# Molecular recognition of a TfoX N-terminal domain by a minibinder

The target was a bacterial TfoX N-terminal domain-containing protein.

Target sequence: MSFSNSYREHVEERLAIVTPLRTRAMFGGVGIYSGDLFFALIAEDRLYFKVDDTNRGDFQERGMEPFYPYDSPKPMGYWELPPGVLDDPAELKLWVEKALGVAERAKRPRK

Starting binder sequence: NEFDDDLEDFSEDALEALYDVAKEMFGGFLAGQKAKGKFDKKEFLKAYKENKTIKDVFEELAKENQ

Folding the sequences together gives this model.
């Protein structure tokens, strides 16, 4: 699993317009945070956003699919962002806000 | 070295999110290999700091349970 520096930089430029952004090379790809919220990742020069039941339909309506690492039959809870969304700041902001909500709800409660 | 000091800047919430992603990827790795294993945060962190590929880390974690 890998990524190109040019793709990473392109994604960072676009996402940073709509949210505070922090990225880290990890897992052979790139982990993407806003503050403490891990909401997206890059794998093999594709951008995936965190998904739960609240936003899955948005991805399904656009014909997108979840990430399957290592030829796995088991998908992750990250789905590929539809083409064109990354380049439209107003639309991108809406998709990012939903993914941040997913990440916030996924935080573990402390006992 | 892309892994040198990254983890030391993480809050507890950010680090837990990292572990959750790694665990989810490990589950996929196990399913693809038709293997068993447990995700171990400590061994994951050790391998992360040693700059191993994530696939090599997962192969080692899977071996520990065979």
């Amino acid at each position: 699993m890998s990524f190109s520096n040019s793709y990473r930089e392109h994604v960072e430029e676009r996402l940073a317009i709509v949210t505070p952004l922090r990225t880290r090379a990890m897992f052979g790809g790139v982990g993407i945070y806003s503050g403490d919220l891990f909401f997206a990742l890059i794998a093999e020069d594709r951008l995936y956003f965190k998904v739960d039941d609240t936003n899955r339909g948005d991805f399904q309506e656009r014909g997108m699919e979840p990430f399957y690492p290592y030829d796995s039959p088991k998908p992750m809870g990250y789905w590929e962002l539809p083409p064109g969304v990354l380049d439209d700041p107003a639309e991108l902001k809406l998709w990012v806000e939903k993914a941040l909500g997913v990440a916030e709800r996924a935080k573990r409660p402390r006992k | 070295n892309e892994f040198d000091d990254d983890l030391e800047d993480f809050s507890e919430d950010a680090l837990e999110a990292l572990y959750d992603v790694a665990k989810e990827m490990f589950g996929g790795f196990l399913a693809g290999q038709k293997a068993k294993g447990k995700f171990d945060k400590k061994e994951f962190l050790k391998a992360y700091k040693e700059n191993k590929t994530i696939k090599d880390v997962f192969e080692e974690l899977a071996k520990e349970n065979q």

All structures and binding effects here were predicted by computer, not measured, and experiments might show something different.

## Helix 1 and the target loop around Y70

Once round 1 swapped M to Y at position 25 and G to E at position 27, both in the binder's first helix, the predicted interaction was strengthened. Y25 kept the methionine's contacts with target M1, F27, Y70 and M76 and also reached F67 and P69, plausibly filling this hydrophobic patch more fully. E27 lay against target K74, where glycine had made no lasting contact. Either swap could have been responsible, and both entered the baseline, the best design so far.

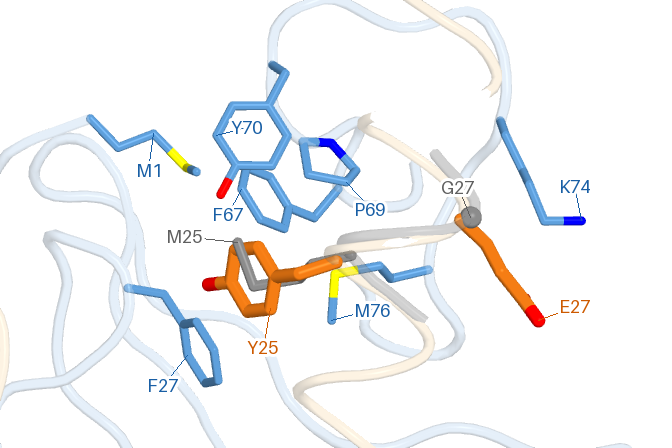
M to Y at position 25 and G to E at position 27 near target F67, P69, Y70 and K74, with old side chains gray, new ones orange and target residues blue. Throughout, dashed lines are the polar contacts of just the one model drawn; a bond that most other predictions lack is treated as absent in the text.

In round 2, the consequence of E to Q at position 2 and G to A at position 28 was stronger predicted binding. In the binder's N-terminal loop, position 2 lost a backbone hydrogen bond with target M26. A28 kept its backbone bond to target S72 and added a contact with P69. Alanine also favors a helix more than glycine does, which may have helped. Both swaps were carried forward.

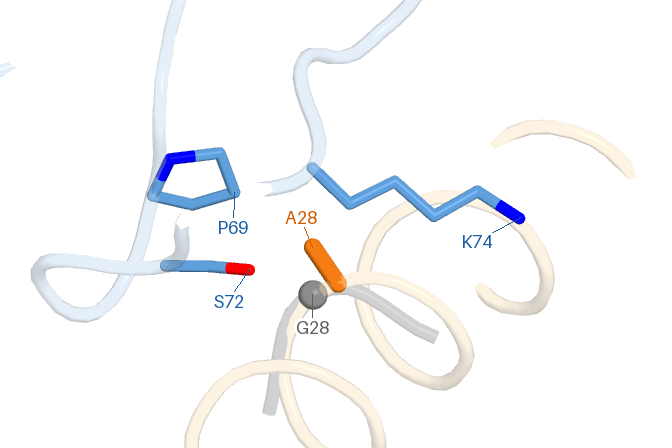
G to A at position 28, beside target P69, S72 and K74.

## The two ends of the interface

Given D to E at position 4, D to S at position 9 and F to G at position 29 in round 3, the binder was expected to bind far worse. In the loop, D4 had formed a salt bridge with target R8 and a hydrogen bond to the A25 backbone, and E4 kept neither. S9 gave up salt bridges with target R22 and R24, while G29 in helix 1 lacked the ring that had rested on target Y70. Any of these losses could have mattered, and the baseline stood.

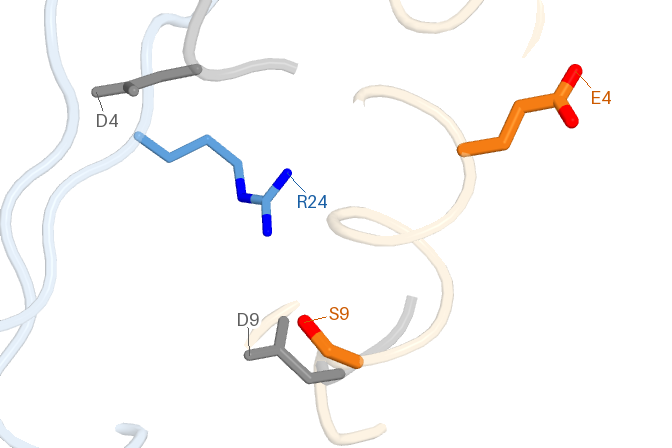
D to E at position 4 and D to S at position 9 near target R24, with the old binder overlaid on the new pose.

Round 4 swapped L to M at position 18, F to Y at position 29 and G to K at position 32, and predicted affinity improved over the baseline. M18 stayed on target M26 but, in this model, left F27. Y29 preserved the aromatic contact with target Y70, K32 settled against S72, which glycine had only grazed, and binder F10 gained target M26. These modest changes did not single out a cause. All three swaps were kept.

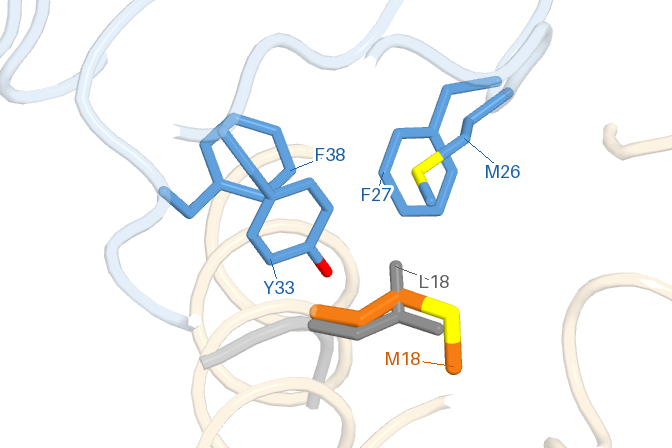
L to M at position 18, among target M26, F27, Y33 and F38.

Once round 5 swapped D to S at position 6 and A to E at position 31, the predicted interaction remained about as strong as before. S6 made a backbone hydrogen bond to target R24, which aspartate had scarcely reached. E31 touched target P73 and K74 just as alanine had, forming no salt bridge with the lysine. Neither swap was adopted.

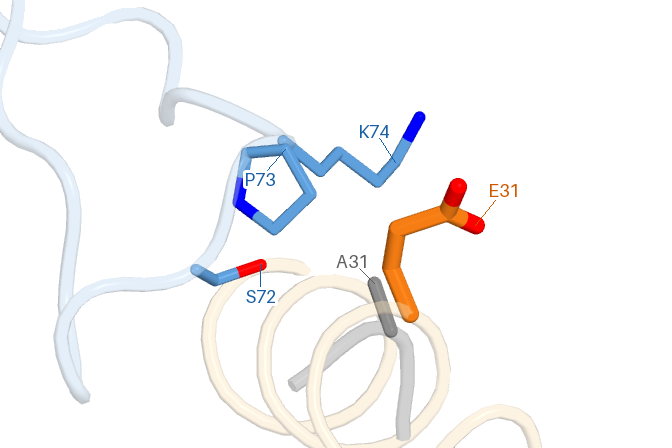
A to E at position 31, next to target S72, P73 and K74.

In round 6, the consequence of F to E at position 3, D to E at position 5 and D to P at position 6 was stronger predicted binding. E3 only brushed target A25, but E5, unlike the aspartate before it, formed a salt bridge with R8 and hydrogen bonds to the A25 backbone. P6 bonded through its backbone to target R24, binder D4 bonded to the target F27 backbone, and binder L7 met R24. Proline's rigidity may have helped align the loop with the target strand, though no swap was tested alone. This design became the baseline.

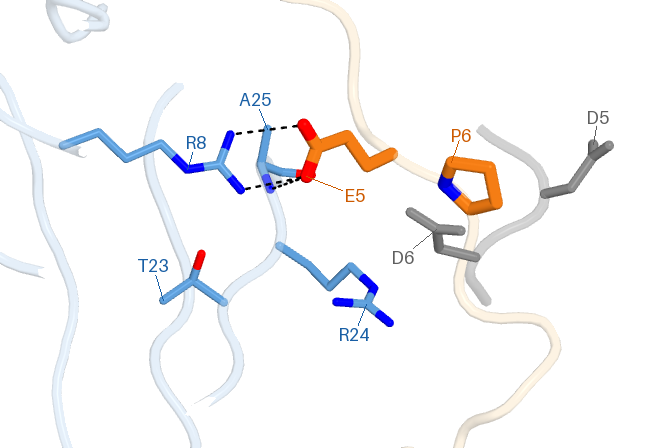
D to E at position 5 and D to P at position 6 near target R8, R24 and A25, with the old binder overlaid on the new pose.

Given F to W at position 10, E to N at position 24 and E to D at position 27 in round 7, the binder was expected to bind worse. The larger W10 traded target R22 for M26, and the loop lost hydrogen bonds from D4 and E5. N24 still touched target M76 but lacked glutamate's bond to the G77 backbone, perhaps being too short. D27 stayed against target K74. The swaps were dropped.

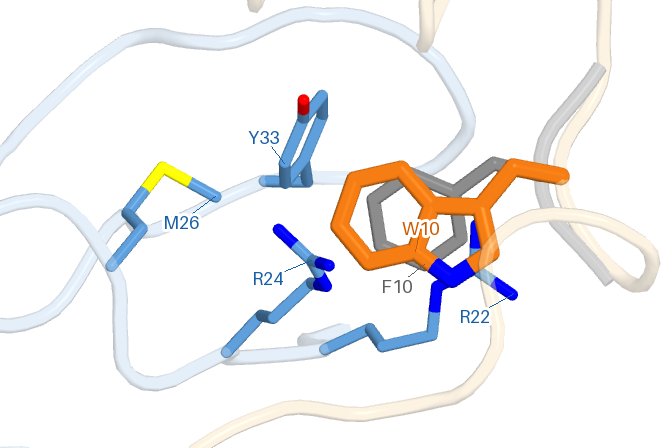
F to W at position 10, among target R22, R24, M26 and Y33.

## Target F27 and the surrounding surface

Round 8 swapped A to G at position 31, Y to S at position 48 and I to T at position 54, and predicted affinity fell far below the baseline. G31 lost target P73. Y48 in helix 2 and I54 in helix 3 had both lain against target F27. S48 no longer reached it, while T54 kept the contact and added hydrogen bonds to the backbone of target F27 and G28. Those bonds apparently could not offset the lost nonpolar packing, and the baseline was retained.

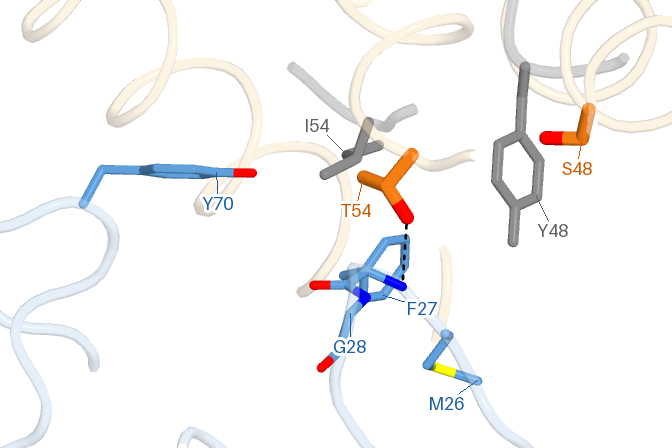
I to T at position 54 and Y to S at position 48, near target M26, F27 and G28.

Once round 9 swapped D to E at position 13 and K to L at position 55, the predicted interaction was essentially preserved. E13 lost the aspartate's salt bridges with target K107 and R110 and remained near the like-charged D36. L55 in helix 3 gained a contact with target Y70. The effects may have canceled, or both may have been small. Neither swap was kept.

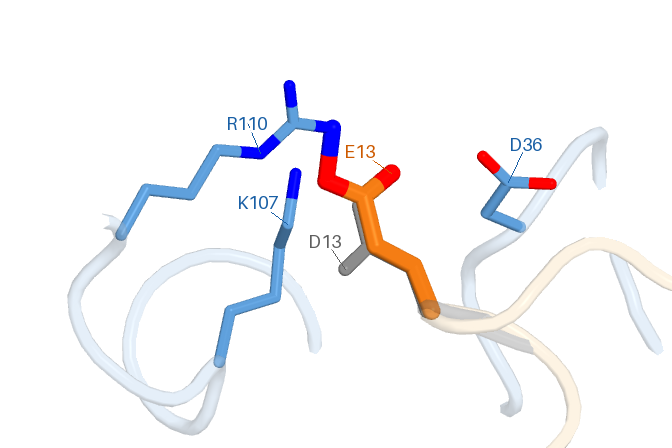
D to E at position 13, near target D36, K107 and R110.

In round 10, the consequence of A to T at position 22, Y to F at position 48 and F to M at position 58 was much weaker predicted binding. T22 still touched target F27, but brought a branched, polar group up to its ring. The binder shifted on the target: F48 met R24 instead of F27, and M58 lost the contact that phenylalanine had made with Y70. Disturbed packing around these two target rings was a plausible cause, and the baseline stood.

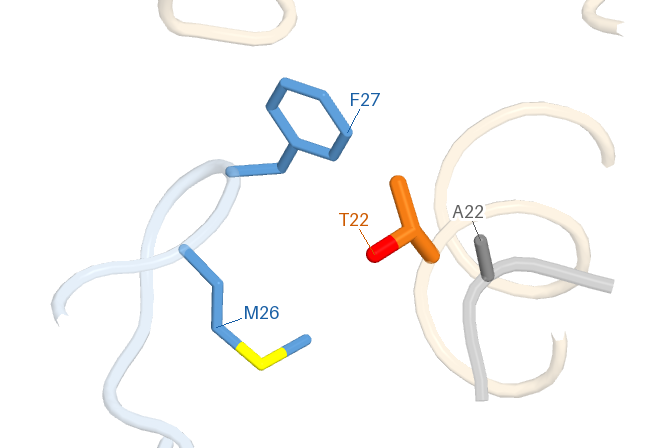
A to T at position 22, beside target M26 and F27.

Given L to F at position 7 and A to G at position 31 in round 11, the binder was expected to bind far worse. F7 lost leucine's contact with target R24, and G31 again lost P73. Binder M18, which touched target F27 in the current baseline, came away from it, as did V21. Glycine may have loosened helix 1, although the loop swap could also have been responsible. Both were discarded.

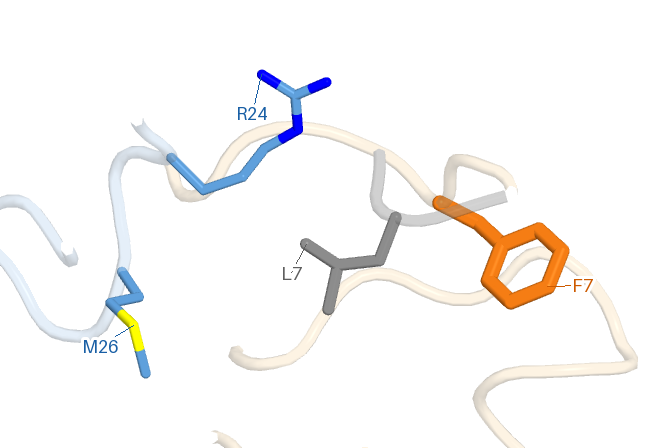
L to F at position 7, near target R24 and M26.

## The binding face of helix 1

Round 12 swapped E to Y at position 12 and A to V at position 14, and predicted affinity diminished. Where glutamate had made no lasting contact, Y12 lay against target P109 and R110 and bonded to the P109 backbone. V14 still touched target Y33 and D36 but lost alanine's backbone hydrogen bond to Y33, suggesting that the site had little room for a branched side chain. The baseline was unchanged.

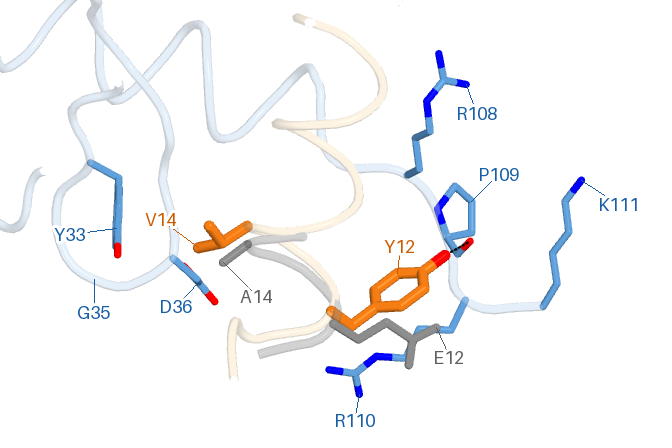
A to V at position 14 and E to Y at position 12, near target Y33, D36, P109 and R110.

Once round 13 swapped Y to R at position 25, K to L at position 32 and F to L at position 44, the predicted interaction was severely undermined. R25 hydrogen-bonded to target Y70, but lost F67 and P69 and put a charge into a hydrophobic patch. L32 added contacts with target Y70 and P73, whereas L44 in helix 2 fell short of F27. Removing the two aromatic rings probably outweighed the gains, and the swaps were not kept.

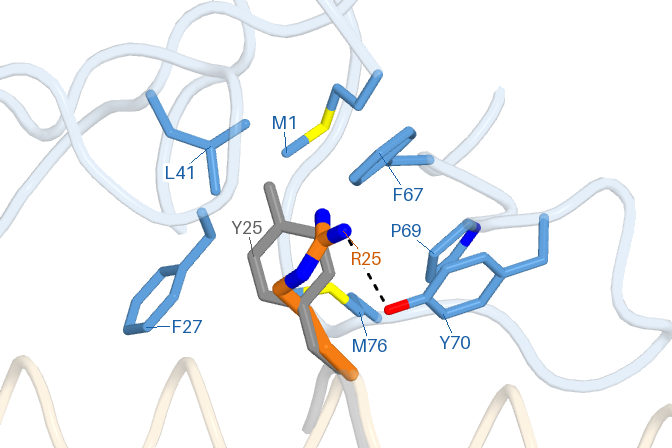
Y to R at position 25, among target F27, F67, P69, Y70 and M76.

In round 14, the consequence of E to D at position 24 and A to G at position 31 was much weaker predicted binding. Like asparagine earlier, the shorter D24 touched target M76 but missed the G77 backbone. G31 lost target P73, and binder E27, A28 and K32 lost contacts with K74 or S72, as if this end of the helix had loosened. The baseline remained in place.

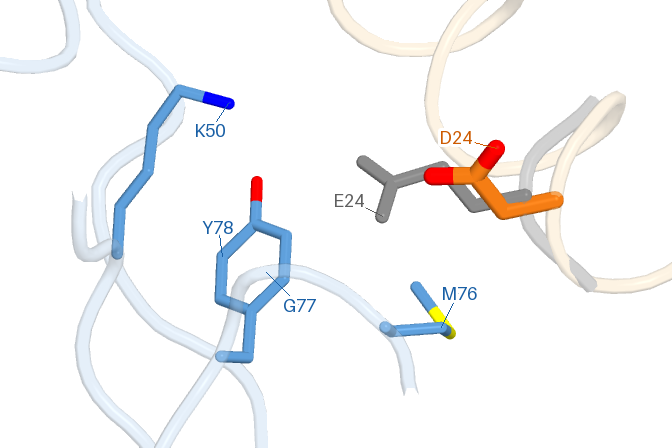
E to D at position 24, near target M76, G77 and Y78.

Given Y to I at position 25 and F to K at position 44 in round 15, the binder was expected to bind far worse. I25 touched the same target residues as tyrosine, so its contacts alone did not explain the drop. K44 lost target F27, and the binder moved on the target. Exchanging a ring for a charge may have disrupted the hydrophobic cluster there. Neither swap was retained.

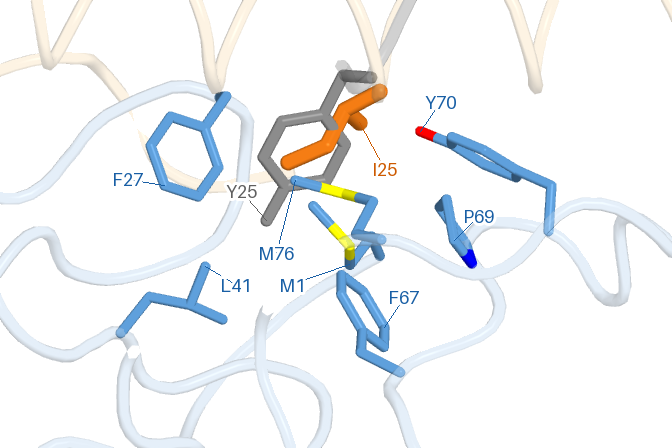
Y to I at position 25, among target F27, F67, P69, Y70 and M76.

Round 16 swapped A to Y at position 17 and A to V at position 22, and predicted affinity dropped sharply. Alanine 17 had only skimmed target D36 and F38, whereas Y17 pressed against L37, F38, A103 and K107. V22 stayed on target F27, but binder M18 and V21 lost it, and binder A14 lost its bond to target Y33. The added bulk may have propped the helix away from the surface. The baseline stood.

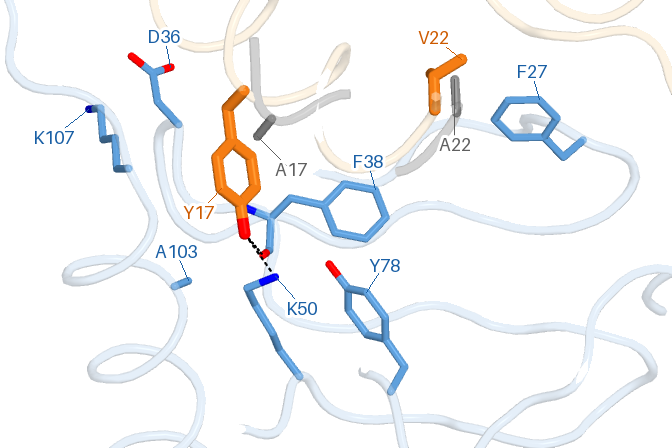
A to Y at position 17 and A to V at position 22, near target F27, F38, A103 and K107.

Once round 17 swapped E to P at position 16, A to F at position 17 and K to N at position 32, the predicted interaction was greatly weakened. P16 lost a marginal contact with target R108 and, lacking a backbone NH, may have distorted the helix. F17 reached much the same surface as tyrosine had, while binder D13 lost its salt bridge with target K107. N32 kept target S72 and bonded to the Y70 backbone. All three swaps were dropped.

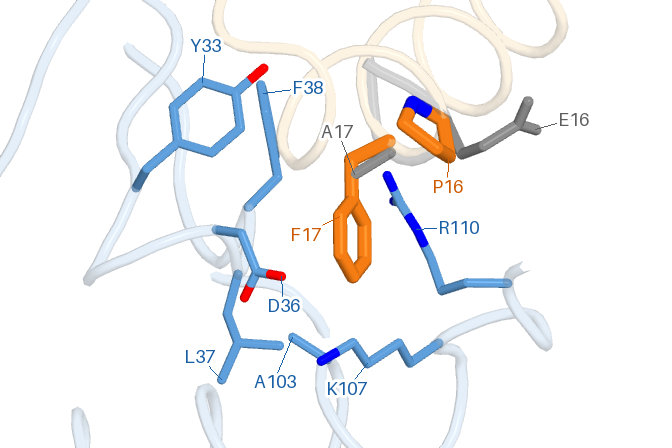
A to F at position 17 and E to P at position 16, near target D36, F38, A103 and K107.

## The edges of the interface and target Y33

In round 18, the consequence of F to W at position 10, E to R at position 12 and A to P at position 31 was much weaker predicted binding. W10 again traded target R22 for M26, and the loop lost its bonds to target R8 and F27. R12, like glutamate, found no stable partner. P31 kept only a faint contact with target P73 and may have strained the helix. The baseline was retained.

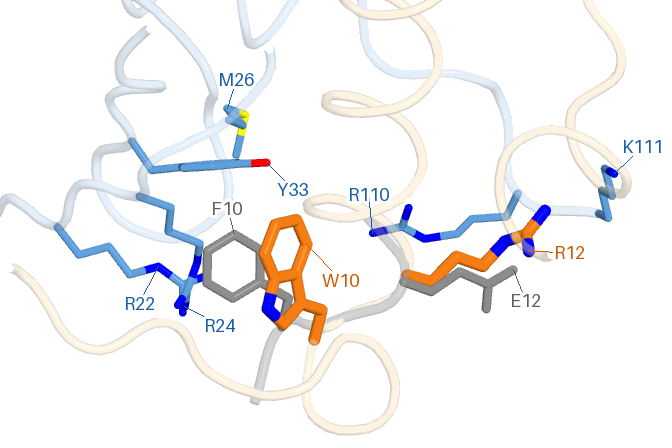
F to W at position 10 and E to R at position 12, with target R22, R24, M26, Y33 and R110.

Given A to F at position 14 and E to D at position 24 in round 19, the binder was expected to bind far worse. F14 added contacts with target M26 and F38 but, like valine, lost the backbone bond to Y33. Binder M18 lost target M26, consistent with crowding, and D24 again missed target G77. Neither swap was adopted.

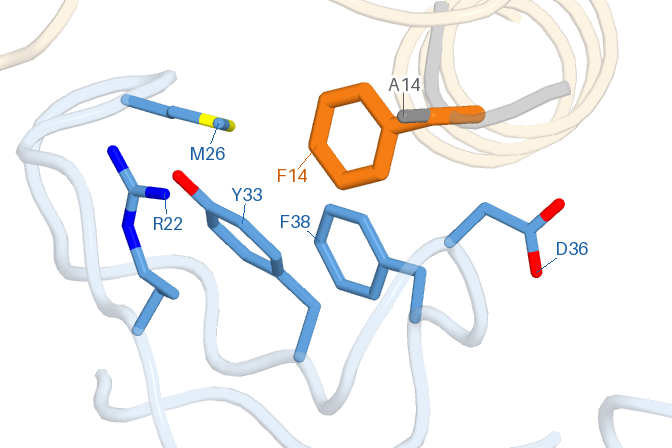
A to F at position 14, among target M26, Y33, D36 and F38.

## What the target favored

The best design overall came from round 6 and included the swaps of rounds 1, 2 and 4. It was predicted to bind far better than the starting binder, with a confidently modelled interface.

Final binder sequence: NQEDEPLEDFSEDALEAMYDVAKEYFEAYLAKQKAKGKFDKKEFLKAYKENKTIKDVFEELAKENQ

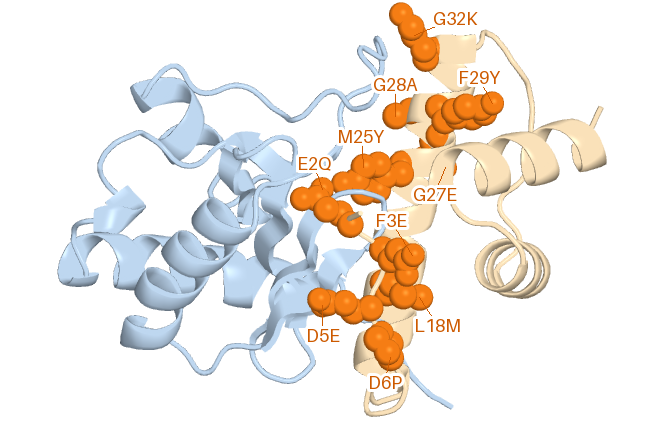
The whole final complex, with the target pale blue, the binder pale orange and side chains that differ from the start shown as orange spheres.

Because the swaps came in groups, the preferences at individual positions were inferences. The predictions favored a hydrophobic center, with binder M18, V21, A22, Y25, F44, Y48 and I54 around target F27, and aromatic rings at binder positions 25, 29 and 58 against target Y70. Alanine suited the close approaches at binder positions 14, 17, 22 and 28. Position 31 also suited alanine and appeared to tolerate glutamate.

Around that center, the predictions favored acidic side chains of suitable length: binder E5 for target R8, and binder E24 for the target G77 backbone. Binder D13 and D20 faced the target's basic C-terminal stretch, although the salt bridges of D13 seemed replaceable. The preferred loop had D4 and P6 along the target strand and F10 against target Y33.

The predictions argued against extra bulk at binder positions 10, 14, 17 and 22, shorter side chains at 24, the loss of rings at 25, 29 and 44, and glycine or proline at 31. New contacts generally did not improve predicted binding when they came at the expense of the packing around target F27 or the hydrogen bonds to target Y33 and G77.